The starting design was a 69-residue minibinder against bacterial 3,4-dihydroxy-2-butanone-4-phosphate synthase. All structures and binding outcomes described here were computed, and none came from an assay.

Target sequence: MEEIIKALRNNEIIIVTDDEDRENEADMVCAGENVTGEMINIMAKYARGLICTPIGKNIAKQFDLDMMVQNNTDNHETAFTVSIDHVNTETGISAFERAETIRALADNNTKASDFRRPGHVFPLIAKDKGVLVREGHTEATVDLMRISNLKEIGLCCEIMADDG

Starting binder sequence: ERVSLNPKSDSKNTIYIVEIDRKTKSFKAFLLVIEDEDISLEEFLQKIIKALKNGKLPKSEDYELVFII

Structure prediction before any mutation:
């Protein structure tokens, strides 16, 4: 684990996977605190899944990030909030703009009014007790940020198989 | 040259993997060092995904398992 903590603190991308009894989900994961557009470009090009931003509940409260839907019918009950873009971005979709939006979640000077809604960054709210209560990649990402003494803001993106 | 998952890293041929252990509700970590200079990152990731579908990472000349933590 110490090598994993060092990698995350050095702005490196890791792979997070389920154990043997699951259907093969593997995500690229990194910290959001100092994320770069280059890291987002790697996820977009090589993982090709939806890039999401797992966050702790206190971060969601700080920025008034409400659930995207009231009745979650998703098969995995993933806790999407409304999507966001930082007000300083233009379209908000470029890798550098998404990185700017995500880093703003970690900036002590950012206010909830600094985000446009909807946008191109997709926060996910992790359960408070993490993988102890829900063994999902959302909770794992935030747990790994917490273990690494980083703000509870991460990125995850599923690595898609060639056959879909 | 192969594109690295972490091109600015001092250990750019290294891939860090964390497995969620659902039975213990904890993490198991391990390190892969890629030694095959001809494999692309795309090819390597697809091999990892296929290995995970079978419940284990493959033993291959394309990477080396250095640690299981």
């Amino acid at each position: 684990m110490e090598e994993i903590i060092k990698a995350l603190r050095n702005n490196e991308i890791i792979i997070v996977t389920d154990d043997e009894d699951r259907e093969n989900e593997a995500d690229m994961v990194c910290a959001g605190e100092n994320v770069t557009g280059e890291m987002i470009n790697i996820m977009a090009k090589y993982a090709r899944g939806l890039i999401c931003t797992p966050i702790g509940k206190n971060i969601a409260k700080q920025f008034d990030l409400d659930m995207m839907v009231q009745n979650n019918t998703d098969n995995h009950e993933t806790a999407f909030t409304v999507s966001i873009d930082h007000v300083n971005t233009e379209t908000g979709i470029s890798a550098f703009e998404r990185a700017e939006t995500i880093r703003a979640l970690a900036d002590n000077n950012t206010k909830a009014s600094d985000f446009r809604r909807p946008g191109h960054v997709f926060p996910l709210i992790a359960k408070d007790k993490g993988v102890l209560v829900r063994e999902g990649h959302t909770e794992a990402t935030v747990d790994l940020m917490r273990i690494s003494n980083l703000k509870e803001i991460g990125l995850c993106c599923e690595i898609m198989a060639d056959d879909g | 040259e192969r594109v690295s998952l972490n091109p600015k890293s001092d250990s750019k041929n290294t891939i860090y993997i964390v497995e969620i252990d659902r039975k213990t509700k904890s993490f198991k970590a391990f390190l892969l060092v890629i030694e095959d200079e001809d494999i692309s990152l795309e090819e390597f990731l697809q091999k990892i995904i296929k290995a995970l579908k079978n419940g284990k990472l493959p033993k291959s000349e394309d990477y080396e398992l250095v640690f299981i933590i």

The binder's first strand paired with a target strand, with binder Y16, V18 and I20 making backbone hydrogen bonds to target I15, T17 and D19. On its second strand, F27 lay against target V131, A140, D143, L144 and I147. Its helix ran past target Y46 to the loop from I159 to D162, and its N-terminal loop touched target E12, I13, M28, I42 and Y46.

Mutations always refer to the binder. Each variant was made from the best design so far, called the reference, and compared with it.

Per the model, binding after V3L and K23H moved neither up nor down, and the starting design remained the reference. Leucine at loop position 3 rested on target Y46 just as valine had. Position 23 only grazed the target, at E20 as lysine and at D19 as histidine, so little changed at either site.

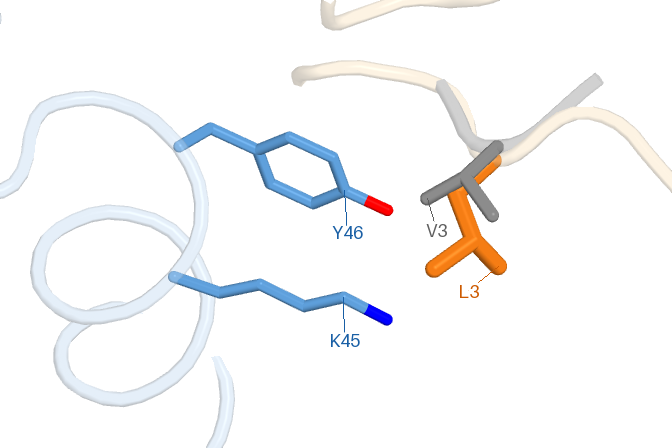
V3L beside target K45 and Y46, with the old side chain in gray, the new one in orange and target residues in blue. Here and below, any dashes link polar atoms that lie close in one sampled model; only those that persist from model to model count as bonds in the text.

The variant with K25L and A29W had lower predicted affinity than the reference. K25, on the second strand, had formed a salt bridge with target E135 and a hydrogen bond to the backbone of target L132. Leucine can make neither and kept only the packing on L132. Tryptophan at 29 reached beyond target I4 to M1 and E3, but the binder shifted and its N-terminal loop lost contacts with target I13 and Y46. The lost polar bonds, the added bulk or both may have been responsible.

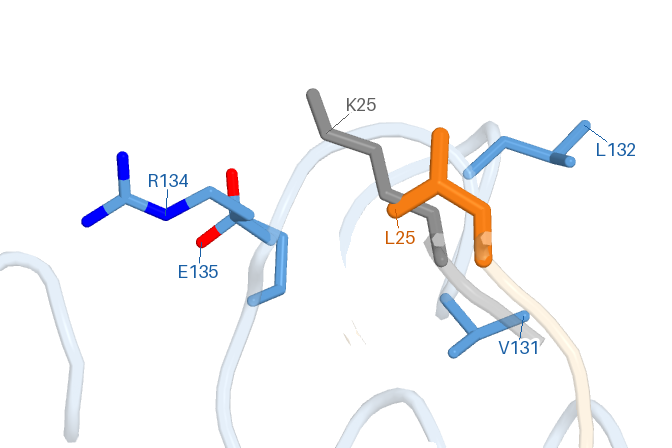
K25L with target V131, L132, R134 and E135.

R22E with K53M was predicted to weaken binding. Binder R22, in the loop after the first strand, had lain against target E135 and made a backbone hydrogen bond to target D19. Glutamate lost both and sat near target D18, where the like charges would be expected to repel. In the helix, M53 packed on target A161, while the backbone hydrogen bond from this position to target N24 disappeared.

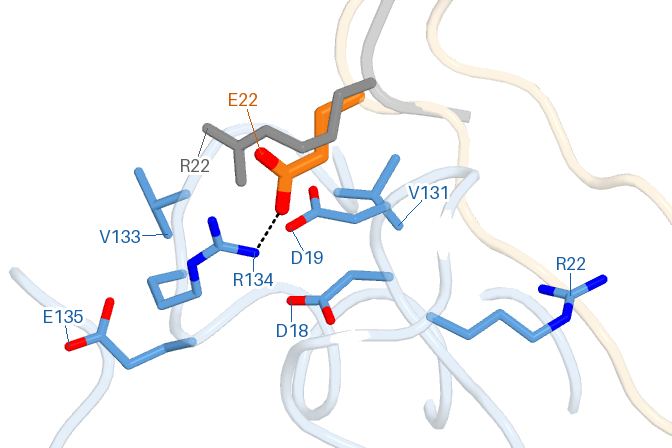
R22E with target D18, D19, R22 and E135.

Modelled binding after S4V and I17V moved downward. Loop position 4 scarcely reached target I42 as either residue. On the first strand, I17 had only brushed target I4, I15 and T17, and the shorter valine settled against I15 alone. Binder N6 also lost its packing on target I13, but these small changes did not clearly explain the result.

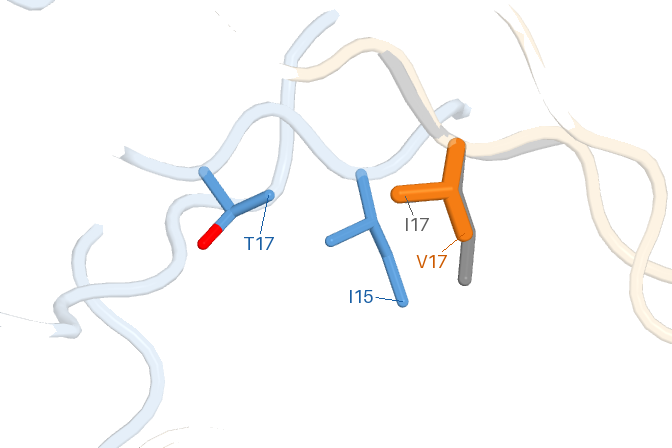
I17V with target I15 and T17.

The variant carrying I17L and A29P showed higher predicted affinity and became the reference. Leucine packed on both target I15 and T17, which isoleucine had hardly reached. It branches one carbon farther from the backbone, which may suit the gap between the paired strands. Proline kept alanine's contact with target I4 and added M1, with far less bulk than tryptophan. Binder L52 and K53 also came to rest on target E25. The gain could not be assigned to either mutation alone.

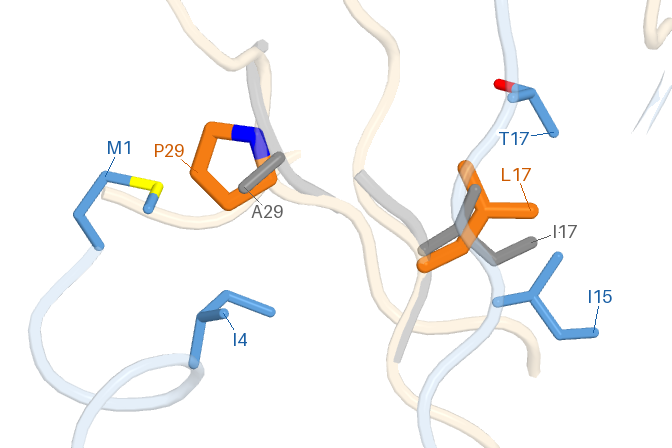
I17L and A29P with target M1, I4, I15 and T17.

The computed effect of F27L with I49K was to weaken binding. On the second strand, leucine kept target A140 and L144 and picked up V131, but gave up the ring's contacts with target M1, D143 and I147. In the helix, K49 still packed on target I159 and A161 and added hydrogen bonds to the backbones of target N24 and I159. Placing a charge where isoleucine had covered nonpolar groups may have cost more than those bonds returned, though this variant could not separate the two mutations.

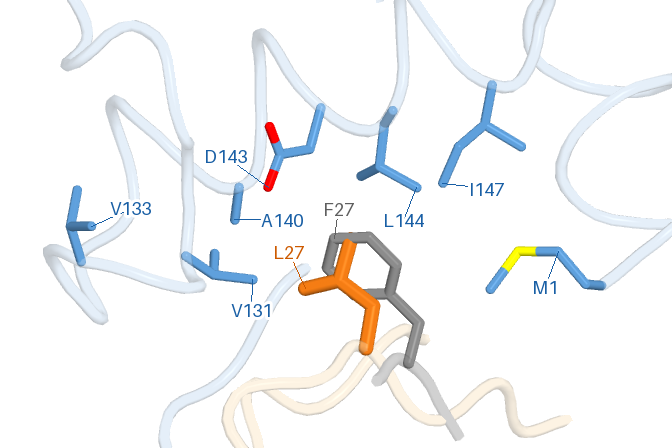
F27L with target M1, V131, A140, D143, L144 and I147.

Per the model, binding after I49K and I69Q went down. Here K49 formed a salt bridge with target E158 and a hydrogen bond to the backbone of target I159, while keeping its packing. At the binder's C-terminus, I69 had made a backbone hydrogen bond with target M1, whereas glutamine only grazed it. Binder L52 and K53 lost contact with target E25, and the new salt bridge evidently did not make up for the other changes.

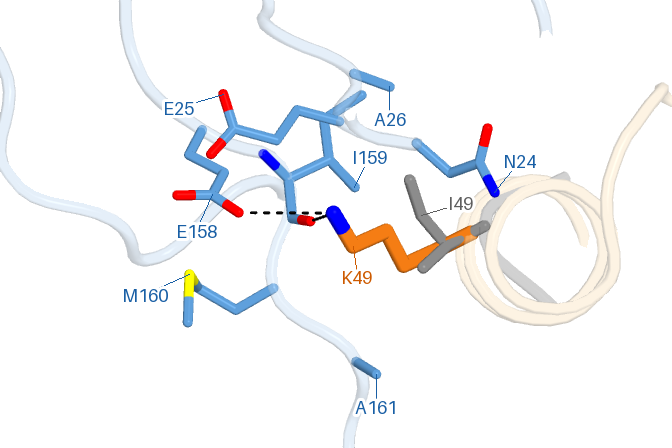
I49K with target N24, E25, E158, I159 and A161.

In the variant combining I49K and L52V, predicted affinity fell far below the reference. K49 again paired with target E158, but now packed only on A161 and no longer on I159. One helical turn along, valine kept leucine's contact with target T17 and exchanged E25 for N24. Valine is shorter and less suited to a helix, so the two mutations together may have loosened this face of the binder.

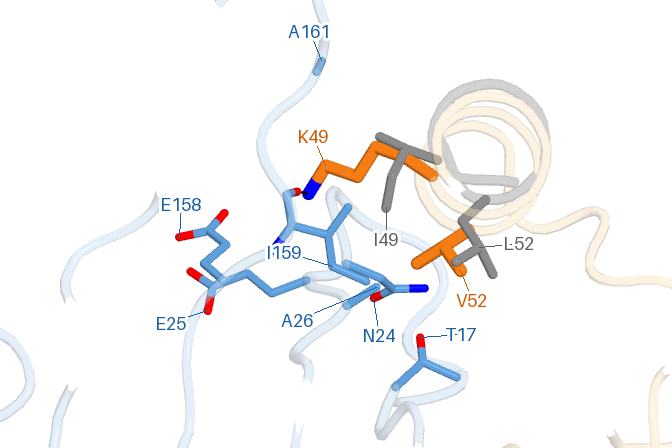
I49K and L52V with target T17, N24, E25, E158, I159 and A161.

N54E with F67L left predicted binding about as it was, and the reference was kept. Neither position 54 in the helix nor position 67 in the third strand had a lasting contact with the target, before or after. The binder's N-terminal loop traded some contacts, with L5 gaining a backbone hydrogen bond to target I13 and P7 moving from target I42 to E12.

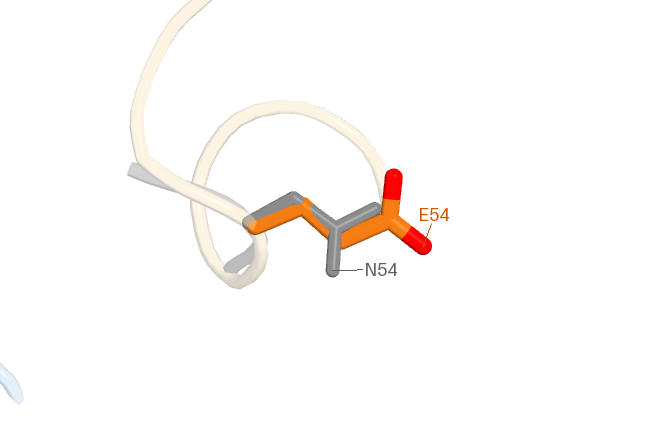
N54E, with no target residue near enough to be drawn.

Modelled binding after I15M and F27W dropped sharply. Methionine at binder position 15, on the first strand, packed on target I15 as isoleucine had. Tryptophan at 27 kept most of phenylalanine's partners, gaining target V131 and losing I147, while binder K53 and I68 lost contact with target E25 and I4, respectively. The larger ring may have fitted poorly against the target helix, but the contacts alone did not account for so large a drop.

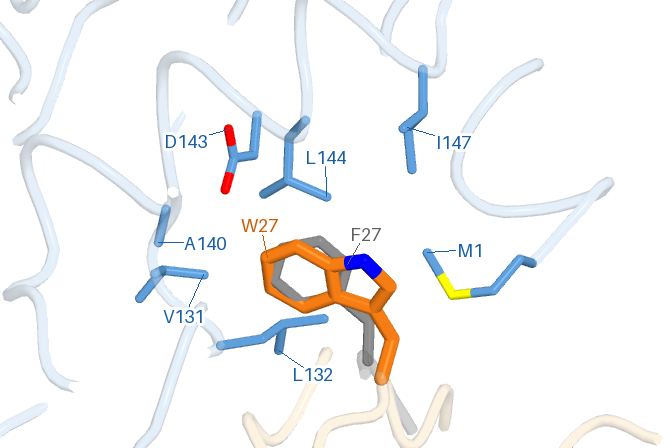
F27W with target M1, V131, A140, D143, L144 and I147.

The variant with F27L and I68L had higher predicted affinity and became the new reference. As before, L27 packed on target V131, A140 and L144 and gave up M1, D143 and I147. Binder I20 gained contacts with target E135, G136 and H137, perhaps because the smaller residue at 27 let it settle closer. Near the C-terminus, L68 kept target E3 and lost I4. Neither mutation was tested alone, but the result suggested that I49K had been the liability in the earlier pairing with F27L.

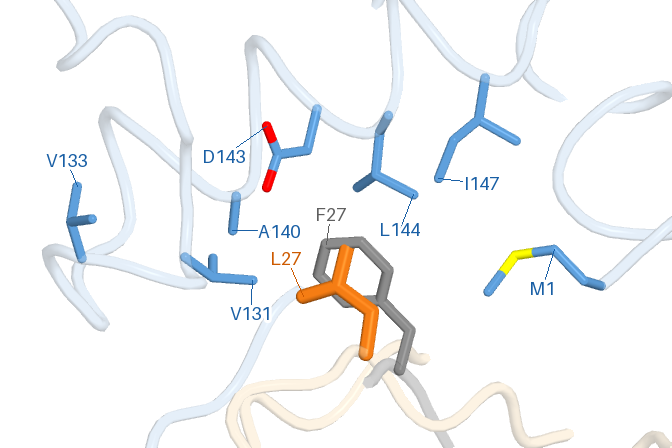
F27L with target V131, A140, D143, L144 and I147.

L17I with E19Q was computed to weaken binding. Returning to isoleucine at 17 replaced the packing on target I15 and T17 with only glancing contact. Farther along the first strand, glutamine at 19 skimmed target T17, D18 and D19, where glutamate had skimmed T17. The outcome fitted a preference for leucine over the β-branched residues at 17, although every change there had come with a second mutation.

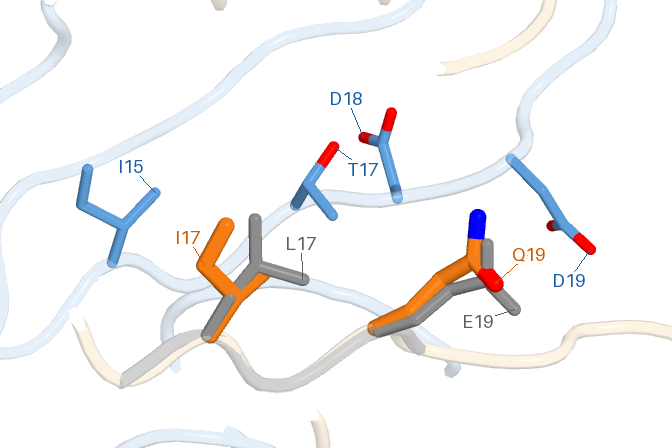
L17I and E19Q with target I15, T17, D18 and D19.

Per the model, binding after Q46Y and K56R declined. Q46, in the helix, had hydrogen-bonded to the backbones of target M160 and D162 and to the D162 side chain, while packing on A161 and D162. Tyrosine kept only the packing on A161, probably because its rigid ring could not place a polar group where the amide had been. Loop position 56 was at the edge of contact with target D19 as either lysine or arginine.

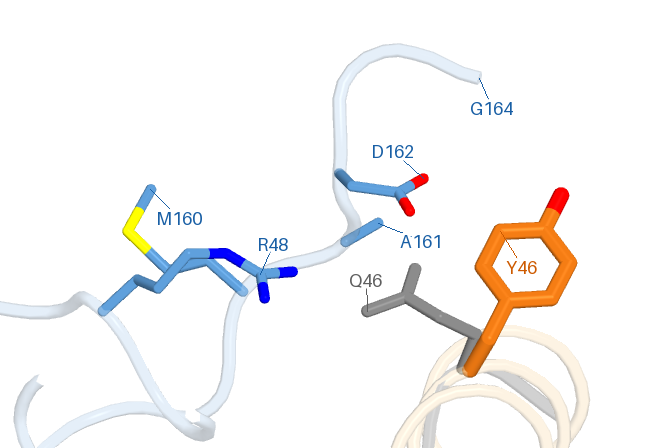
Q46Y with target R48, M160, A161 and D162.

For the variant with I49K and F67L, predicted affinity was below the reference. K49 again made the salt bridge to target E158 and the hydrogen bond to the backbone of target I159, and packed on I159 and A161. Position 67 stayed out of steady contact. Because F67L had been part of a neutral variant earlier, lysine was the likelier cause. Its polar bonds may not repay the cost of stripping water from its charge.

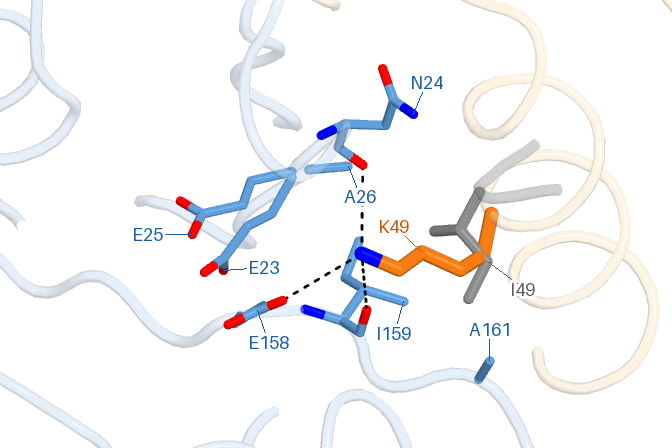
I49K with target N24, E25, E158, I159 and A161.

The predicted effect of V3M with R22D was weaker binding. Methionine at 3 kept target Y46 and added I42. In this reference, binder R22 formed salt bridges with target D18 and E135 and a hydrogen bond to the E135 backbone, despite lying near the target's own R22. Aspartate lost those bonds and put a negative charge beside target D19 and E135. Together with the R22E result, this suggested that an acidic residue suits the patch poorly.

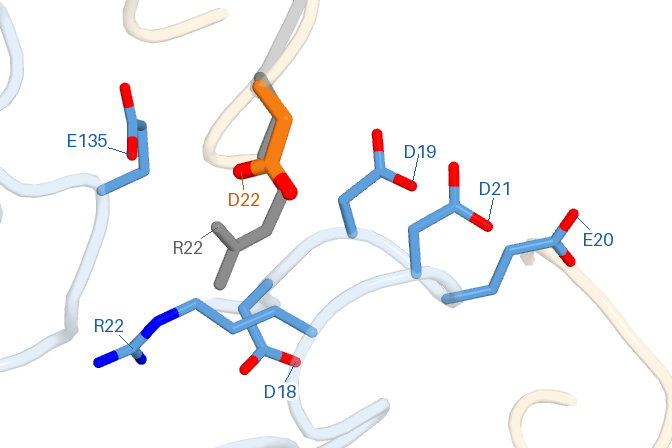
R22D with target D18, D19, R22 and E135.

Modelled binding after N6D and I49L fell steeply. N6, in the N-terminal loop, had packed on target E12 and I13 and hydrogen-bonded to the I13 backbone. Aspartate made no lasting contact, and binder P7 came away from target I42. Aspartate lacks asparagine's side-chain hydrogen-bond donor and may also have been repelled by E12. L49 kept isoleucine's contacts with target I159 and A161, so the visible damage lay in the loop, though a cost from I49L could not be excluded.

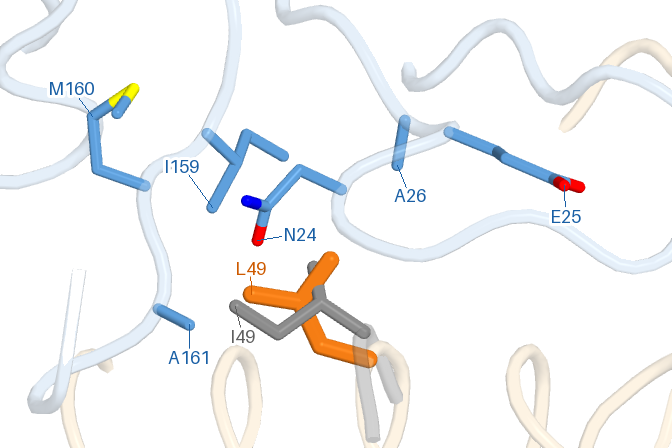
I49L with target N24, E25, I159 and A161.

The variant with E19V and Q46Y had much lower predicted affinity than the reference. Valine at 19 packed on target T17 and D19, more contact than glutamate had made. Tyrosine at 46, however, now had no steady contact with the target, so all of glutamine's bonds to the loop at target M160 and D162 were gone. That loss was a plausible cause, although E19V may have contributed.

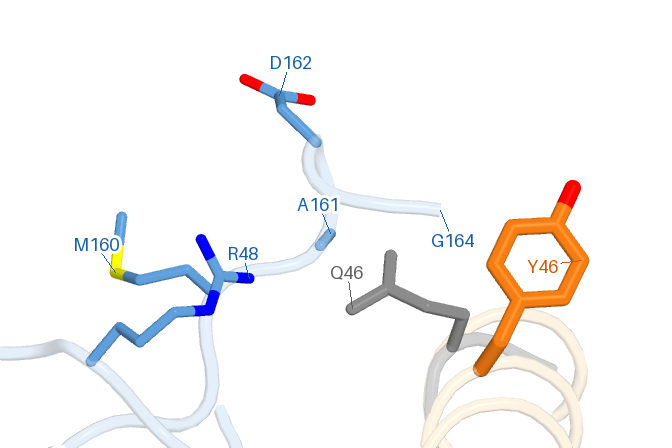
Q46Y with target R48, M160, A161 and D162.

The best design overall carried I17L, F27L, A29P and I68L. It was predicted to bind far better than the starting design, and its interface was modelled with confidence.

Final binder sequence: ERVSLNPKSDSKNTIYLVEIDRKTKSLKPFLLVIEDEDISLEEFLQKIIKALKNGKLPKSEDYELVFLI

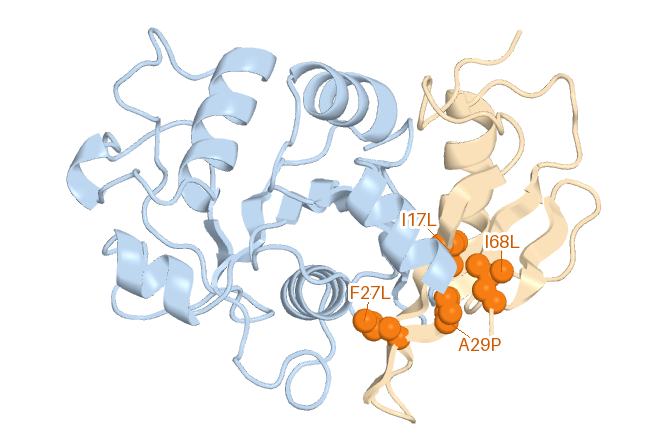
The whole final complex, with the target in pale blue, the binder in pale orange and the side chains that differ from the start as orange spheres.

For this target, the predictions favored a binder strand paired with target I15 and T17 and lined with hydrophobic side chains. Binder Y16, V18 and I20 held that pairing throughout, and leucine was preferred to isoleucine or valine at 17. On the second strand, the favored design had modest nonpolar residues: leucine at 27 against target V131, A140 and L144, and proline at 29 against target M1 and I4. In the helix, it kept I49 on target I159 and A161 and L52 on target T17.

Around this core, the predictions favored well-placed polar groups: N6 for the backbone of target I13, Q46 for target M160 and D162, and positive charge at 22 and 25 near the acidic patch of target D18 and E135. They argued against acidic residues at 6 or 22, tryptophan at 27 or 29, tyrosine at 46, valine at 52, and lysine at 49 even when it formed a salt bridge. Because the mutations were made in pairs, each preference was an inference, best supported where it recurred with different partners, as at 17, 22, 46 and 49.